The target is a tail fiber protein, with this sequence: MQGLQCWDQYGRLVVDVGDYNMRFIGTVYLNVGPGANAWSVPVQGMRPNGWLAVLRTSLYWNDYYCIPGNNAFTVQYLPVSSPYTATLTFDVYKFEV

Its site comprises an exposed strand near the start of the chain and neighbouring strands and loops rich in aromatic and aliphatic side chains.

The starting design is a 63-residue minibinder: SRAYMILQDRNGAKVVEGEFEEIIREAKEAIREMEPEIAERAIKALDEAVEEYGENILIRVIQ

This is the structural model for those sequences.
Amino acid sequence: MQGLQCWDQYGRLVVDVGDYNMRFIGTVYLNVGPGANAWSVPVQGMRPNGWLAVLRTSLYWNDYYCIPGNNAFTVQYLPVSSPYTATLTFDVYKFEV
Amino acid sequence: SRAYMILQDRNGAKVVEGEFEEIIREAKEAIREMEPEIAERAIKALDEAVEEYGENILIRVIQ
Repeated sequence: MQGLQCWDQYGRLVVDVGDYNMRFIGTVYLNVGPGANAWSVPVQGMRPNGWLAVLRTSLYWNDYYCIPGNNAFTVQYLPVSSPYTATLTFDVYKFEV
Repeated sequence: SRAYMILQDRNGAKVVEGEFEEIIREAKEAIREMEPEIAERAIKALDEAVEEYGENILIRVIQ
């Protein structure tokens, strides 16, 4: 399984080149704010490989990144400043190997 | 400008952070290790996406 995927600032898949199929699983939400810089978002069945979570909102899309894990993904806040209070929206995908 | 990409392989996914141009260079390096037909299409698509969307793209490379 090899390829390249790109999303725009609105979370739309604008490049999808490869030898795989990707399936939309669902949308999940996370409340963020001051007091933490990392969160775990439960997603039953998620694995470190073959899965992806993509941040949809454009206001903070460069401030957060997602790392798929077992039955959850981790969201990490990058800036040194405290995060603003917000609800983040993630689209979750699984691809077939 | 500050950017990141997701590198996915058989062991999982990791985030690579850096300046946008460095991220594009690293993405292309990873793509060039793919099968030639996929690599050629992916490089072309990445160049087109950068031209159209600028630095407002999230990149995932699947190895």

The binder's third strand pairs with the exposed strand, with Leu58, Arg60 and Ile62 making backbone hydrogen bonds to target Trp7, Gln5 and Gly3. Its helices cover target Leu4 and Val17, and its first two strands meet target Tyr65. All structures and binding outcomes here are computed predictions, not measurements.

Once the first candidate puts glutamine in place of Gly12, leucine in place of both Ile31 and Glu35, and lysine in place of Ile57, predicted binding becomes far weaker. Originally, Ile31 rests against target Leu4 and Glu35 makes a backbone hydrogen bond with target Gln2. The candidate has no reliable pose to reveal which change matters, and the starting design remains the current lead.

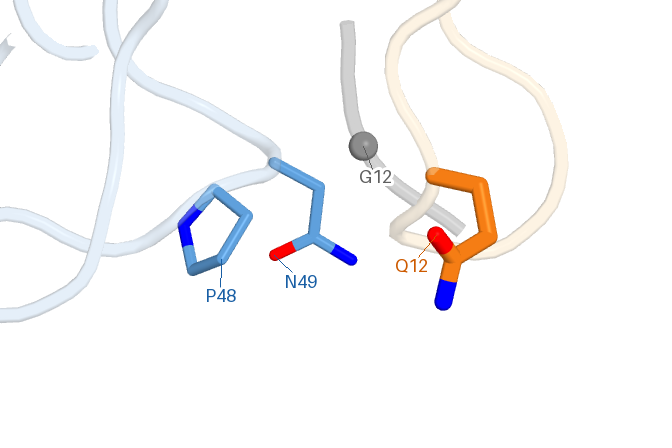
Glutamine (orange) in place of Gly12 (gray), overlaid on the earlier pose beside target Pro48 and Asn49 (blue). These views use one predicted model apiece and draw its polar contacts as dashes; the text goes by what most predictions agree on, which may be fewer bonds.

With histidine in place of Asn11, phenylalanine in place of Glu35, tyrosine in place of Leu58 and lysine in place of Arg60, modelled binding moves sharply downward. In the current lead, Arg60 hydrogen-bonds to target Gln5 and Trp51 and lies against Trp7, Leu52 and Phe95. Lysine may be unable to reproduce that network, though the new pose is uncertain.

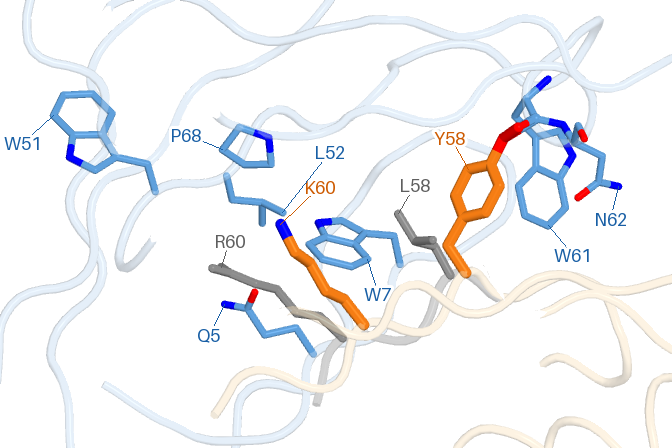
Lysine in place of Arg60 and tyrosine in place of Leu58, near target Gln5, Trp7 and Trp51.

The interface with lysine in place of Arg10, arginine in place of Lys14 and leucine in place of Met34 is predicted to be about as stable as before. Leucine preserves methionine's loop contacts with target Gln2 and Gly3, while position 10 loses its backbone hydrogen bond to target Asn49. These changes are not kept.

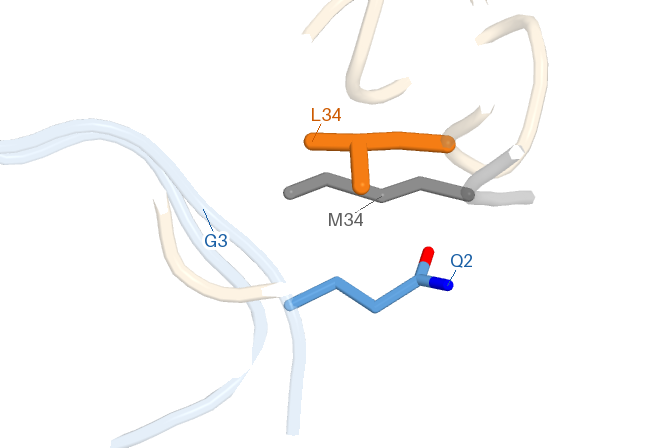
Leucine in place of Met34, beside target Gln2 and Gly3.

The candidate with glutamine in place of Tyr4, aspartate in place of Glu17, valine in place of Ile31 and asparagine in place of Leu58 brings no clear predicted gain or loss, and is set aside. Gln4 trades contacts with target Tyr64 and Tyr65 for a hydrogen bond to the target's Asn62 backbone. Asn58 keeps the strand pairing, its packing shifting from target Trp7 to Trp61.

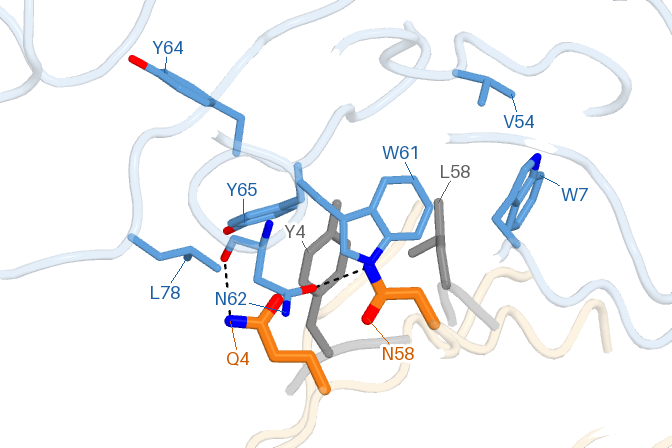
Asparagine in place of Leu58 and glutamine in place of Tyr4, near target Trp7, Trp61, Asn62 and Tyr65.

Introducing phenylalanine in place of both Tyr53 and Ile62, methionine in place of Ile57 and tryptophan in place of Ile59 is expected to lower binding. Ile62 ordinarily nestles among target Met1, Tyr20 and Phe95. Added bulk may disturb the pairing strand, but no dependable pose confirms this.

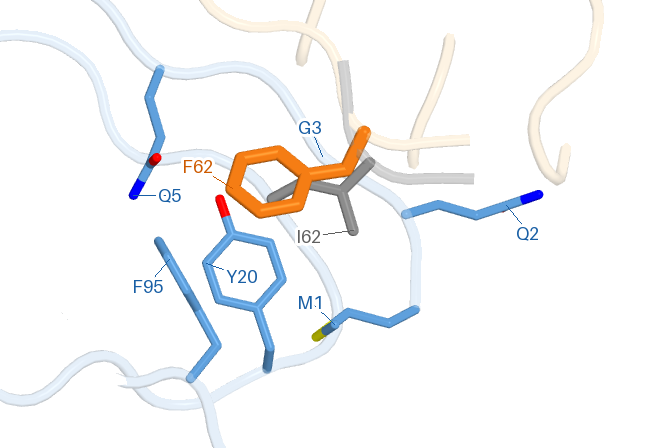
Phenylalanine in place of Ile62, near target Met1, Tyr20 and Phe95.

Once the third strand carries methionine in place of Leu58, alanine in place of Ile59 and tyrosine in place of Val61, the design becomes a much weaker predicted binder, with no settled pose. Ile59 and Val61 only graze the target, so their role may be to support the binder's fold.

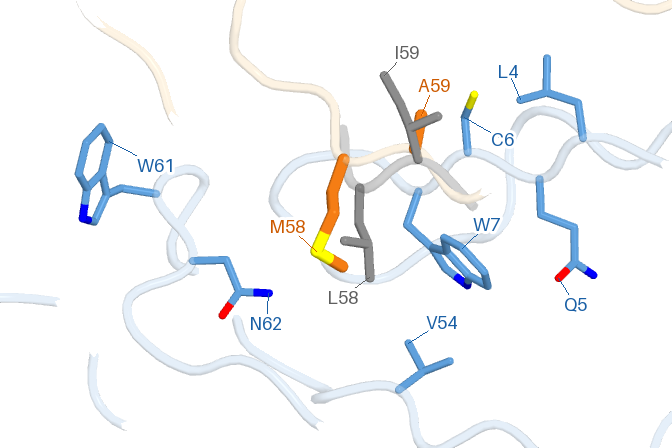
Methionine in place of Leu58 and alanine in place of Ile59, along target Leu4 to Trp7.

With leucine in place of Ile31, serine in place of Glu35, isoleucine in place of Ala42 and tyrosine in place of Leu58, computed binding falls steeply. The changes alter both the helical cover over target Leu4 and the side chain against target Trp7. With the pose unresolved, the cause stays open.

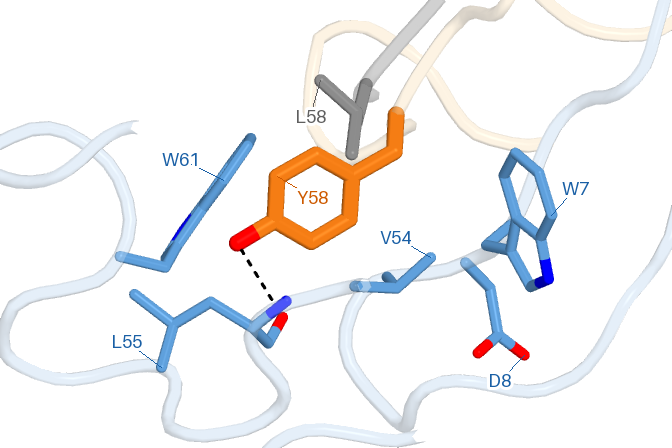
Tyrosine in place of Leu58, near target Trp7 and Trp61.

The interface with threonine in place of Ala13, valine in place of Leu58 and leucine in place of Ile62 is predicted to be more stable, and this candidate becomes the current lead. Where alanine scarcely reached the target, Thr13 on the second strand hydrogen-bonds to the target's Pro48 backbone and touches Pro68, roles suited to its hydroxyl and methyl groups. Val58 now packs against target Trp61, and Leu62 has fewer partners, but both preserve the strand pairing. Threonine is a plausible contributor, though not tested alone.

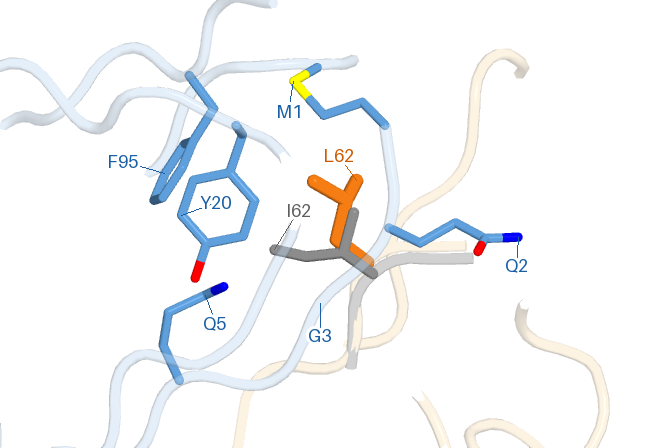
Leucine in place of Ile62, near target Met1, Gln2 and Gly3.

The candidate with lysine in place of Arg25, leucine in place of Ala42 and glutamate in place of Ala45 is predicted to bind worse and is dropped. On the second helix, Leu42 extends beyond target Leu4 to Gly3 and Val17, which Glu45 also meets. However, binder Ile31, Met34 and Glu35 lose contacts with the target's first residues, possibly offsetting that packing.

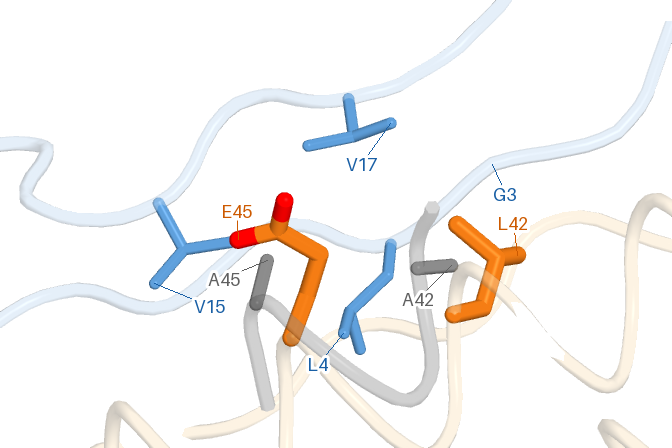
Leucine in place of Ala42 and glutamate in place of Ala45, near target Leu4 and Val17.

Introducing valine in place of Tyr4, phenylalanine in place of Thr13, tyrosine in place of Glu55 and serine in place of Val61 greatly lowers predicted binding. No trustworthy pose emerges, but valine and phenylalanine lack the hydroxyls that likely bond to the target backbone at Tyr64 and Pro48.

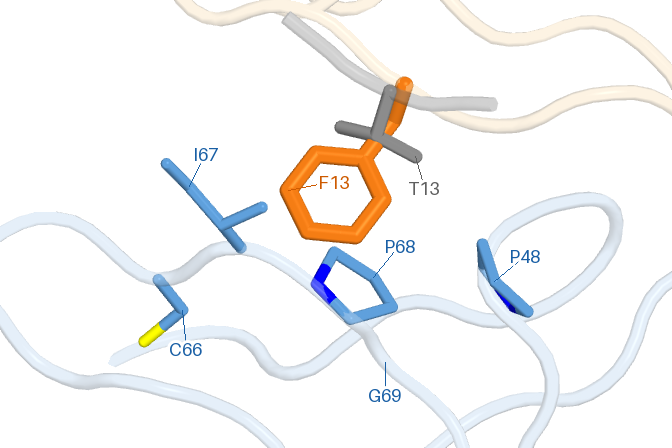
Phenylalanine in place of Thr13, overlaid on the earlier pose near target Pro48 and Pro68.

Once it has proline in place of Thr13, phenylalanine in place of Met34, leucine in place of Ala42 and isoleucine in place of Val61, the binder is modelled as weaker. Proline contacts target Tyr65 and Ile67 but cannot donate threonine's hydrogen bond. Binder Tyr4 and Gln8 also lose bonds to the target backbone, suggesting a disturbed sheet.

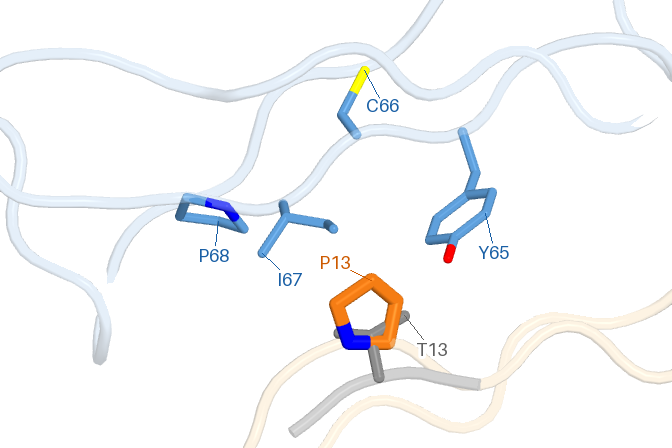
Proline in place of Thr13 near target Tyr65 and Ile67, with the old binder overlaid on the new pose.

With histidine in place of both Arg10 and Ile38, and threonine in place of Leu62, modelled binding moves downward. The histidines retain their predecessors' contacts, whereas the smaller, more polar Thr62 lets go of target Met1. Binder Tyr4 again loses its hydrogen bond, and either loss could contribute.

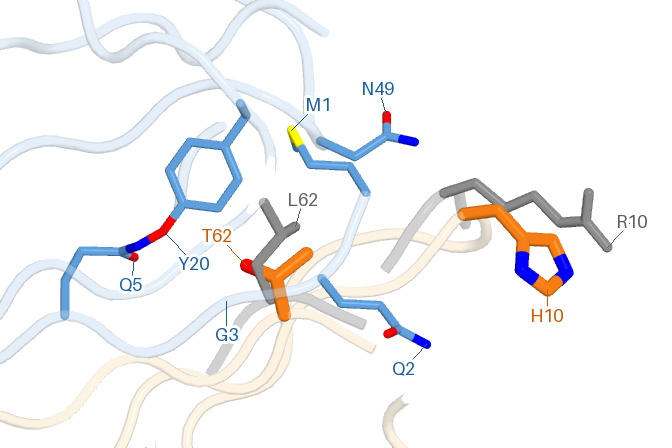
Threonine in place of Leu62 and histidine in place of Arg10, with target Met1, Gln2 and Asn49.

The interface with alanine in place of Gly12, leucine in place of Ala42 and phenylalanine in place of Leu62 is computed to be less stable. Ala12 gains a backbone hydrogen bond to target Asn49, but Phe62 loses target Gln2, and binder Tyr4 its bond to target Tyr64. A rigid ring may fit this strand end less well than leucine.

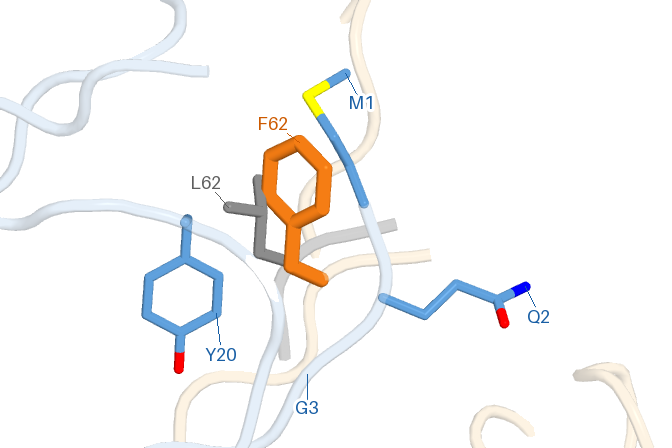
Phenylalanine in place of Leu62, near target Met1, Gln2 and Tyr20.

The candidate with phenylalanine in place of Asp9, glutamate in place of Ala42, tyrosine in place of Ile57 and lysine in place of Leu62 is predicted to bind far worse. Its placement is uncertain, but charges at positions facing the target's nonpolar Leu4 and Met1 are plausibly costly.

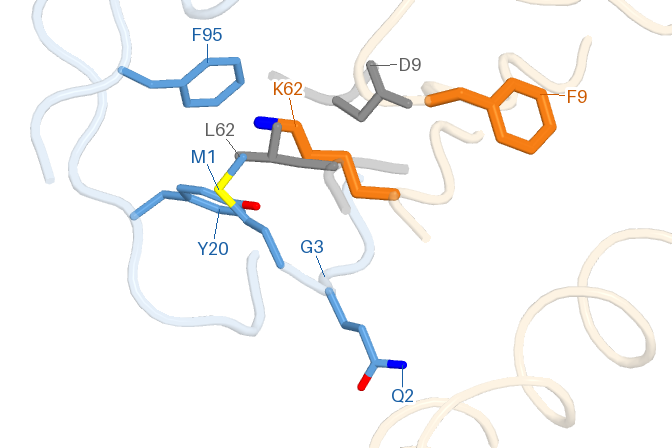
Lysine in place of Leu62 and phenylalanine in place of Asp9, with target Met1, Tyr20 and Phe95.

Introducing phenylalanine in place of Ala3, leucine in place of Ala42 and glutamate in place of Ala45 raises predicted binding, and all three enter the current lead. The helix changes repeat their earlier packing around target Val17. Phe3, on the first strand, only brushes target Asn62 and Leu78, while binder Glu17 gains a hydrogen bond and packing with target Tyr65. Because the same helix pair lost ground alongside Lys25, the difference lies in adding Phe3, keeping Arg25, or both.

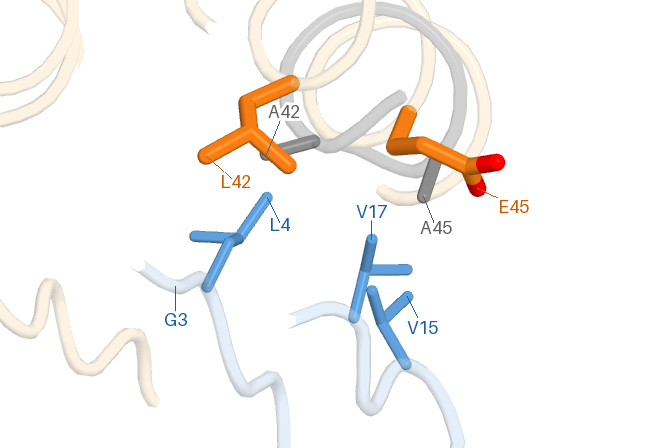
Leucine in place of Ala42 and glutamate in place of Ala45, beside target Gly3, Leu4, Val15 and Val17.

Once it carries valine in place of Lys14, lysine in place of Arg25 and isoleucine in place of Val61, the design becomes a weaker predicted binder. Positions 14 and 25 make no lasting target contact, and position 61 still only skims target Gly3 and Leu4. The contacts do not explain this decline.

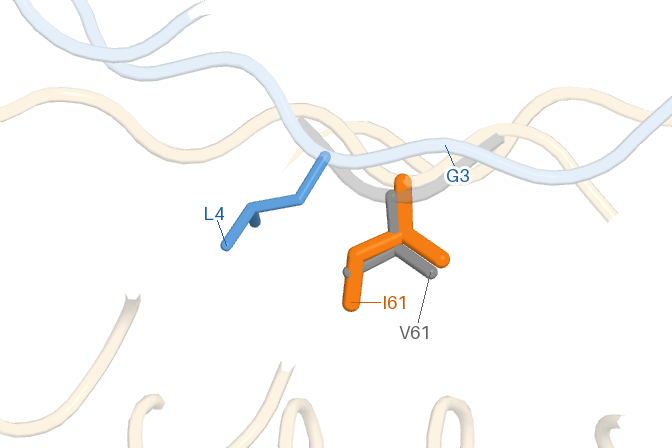
Isoleucine in place of Val61, near target Gly3 and Leu4.

With aspartate in place of Asn11, valine in place of Ala30, leucine in place of Ile38 and isoleucine in place of Val61, modelled binding moves upward, and all four are kept. Leu38, on the second helix, settles against target Gln2, which isoleucine hardly reached, and binder Arg60 adds packing against target Gln5. The other changes make little or no contact, and none of the four can be credited alone.

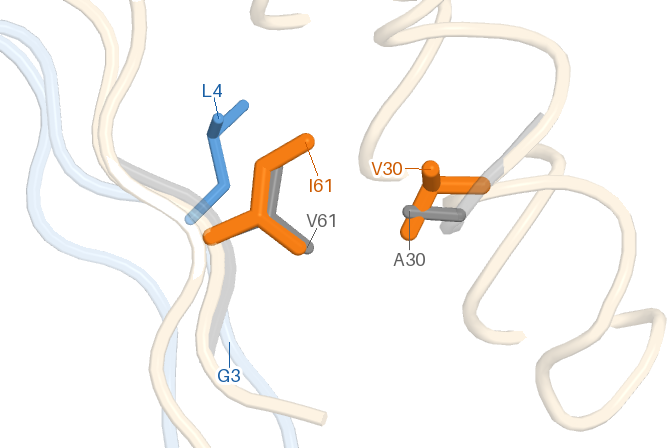
Isoleucine in place of Val61 and valine in place of Ala30, with target Gly3 and Leu4.

This last candidate is the best overall, predicted to bind far better than the start: SRFYMILQDRDGTKVVEGEFEEIIREAKEVIREMEPELAERLIKELDEAVEEYGENIVIRILQ

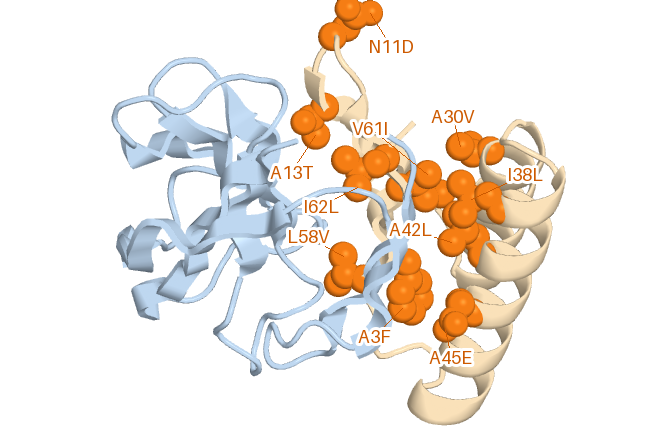
The final complex, with the target pale blue, the binder pale orange and side chains that differ from the start as orange spheres.

The predictions favor a binder whose positions 58, 60 and 62 pair backbone to backbone with target Trp7, Gln5 and Gly3. The preferred side chains are a compact one at 58, arginine at 60, and an aliphatic one at 62 against target Met1. Across the sheet, Tyr4 and Thr13 combine packing with hydrogen bonds to the target backbone, and Glu17 engages target Tyr65. On the second helix, leucines at 38 and 42 cover target Gln2, Leu4 and Val17, although Leu42 appears in improved designs only alongside Phe3 and Glu45.

Designs fare worse in the model with rings at 58, 59, 61 or 62, threonine or lysine at 62, glutamate at 42, proline or phenylalanine at 13, or lysine at 25 or 60. Since every change arrives with others, each of these preferences is an inference from combinations.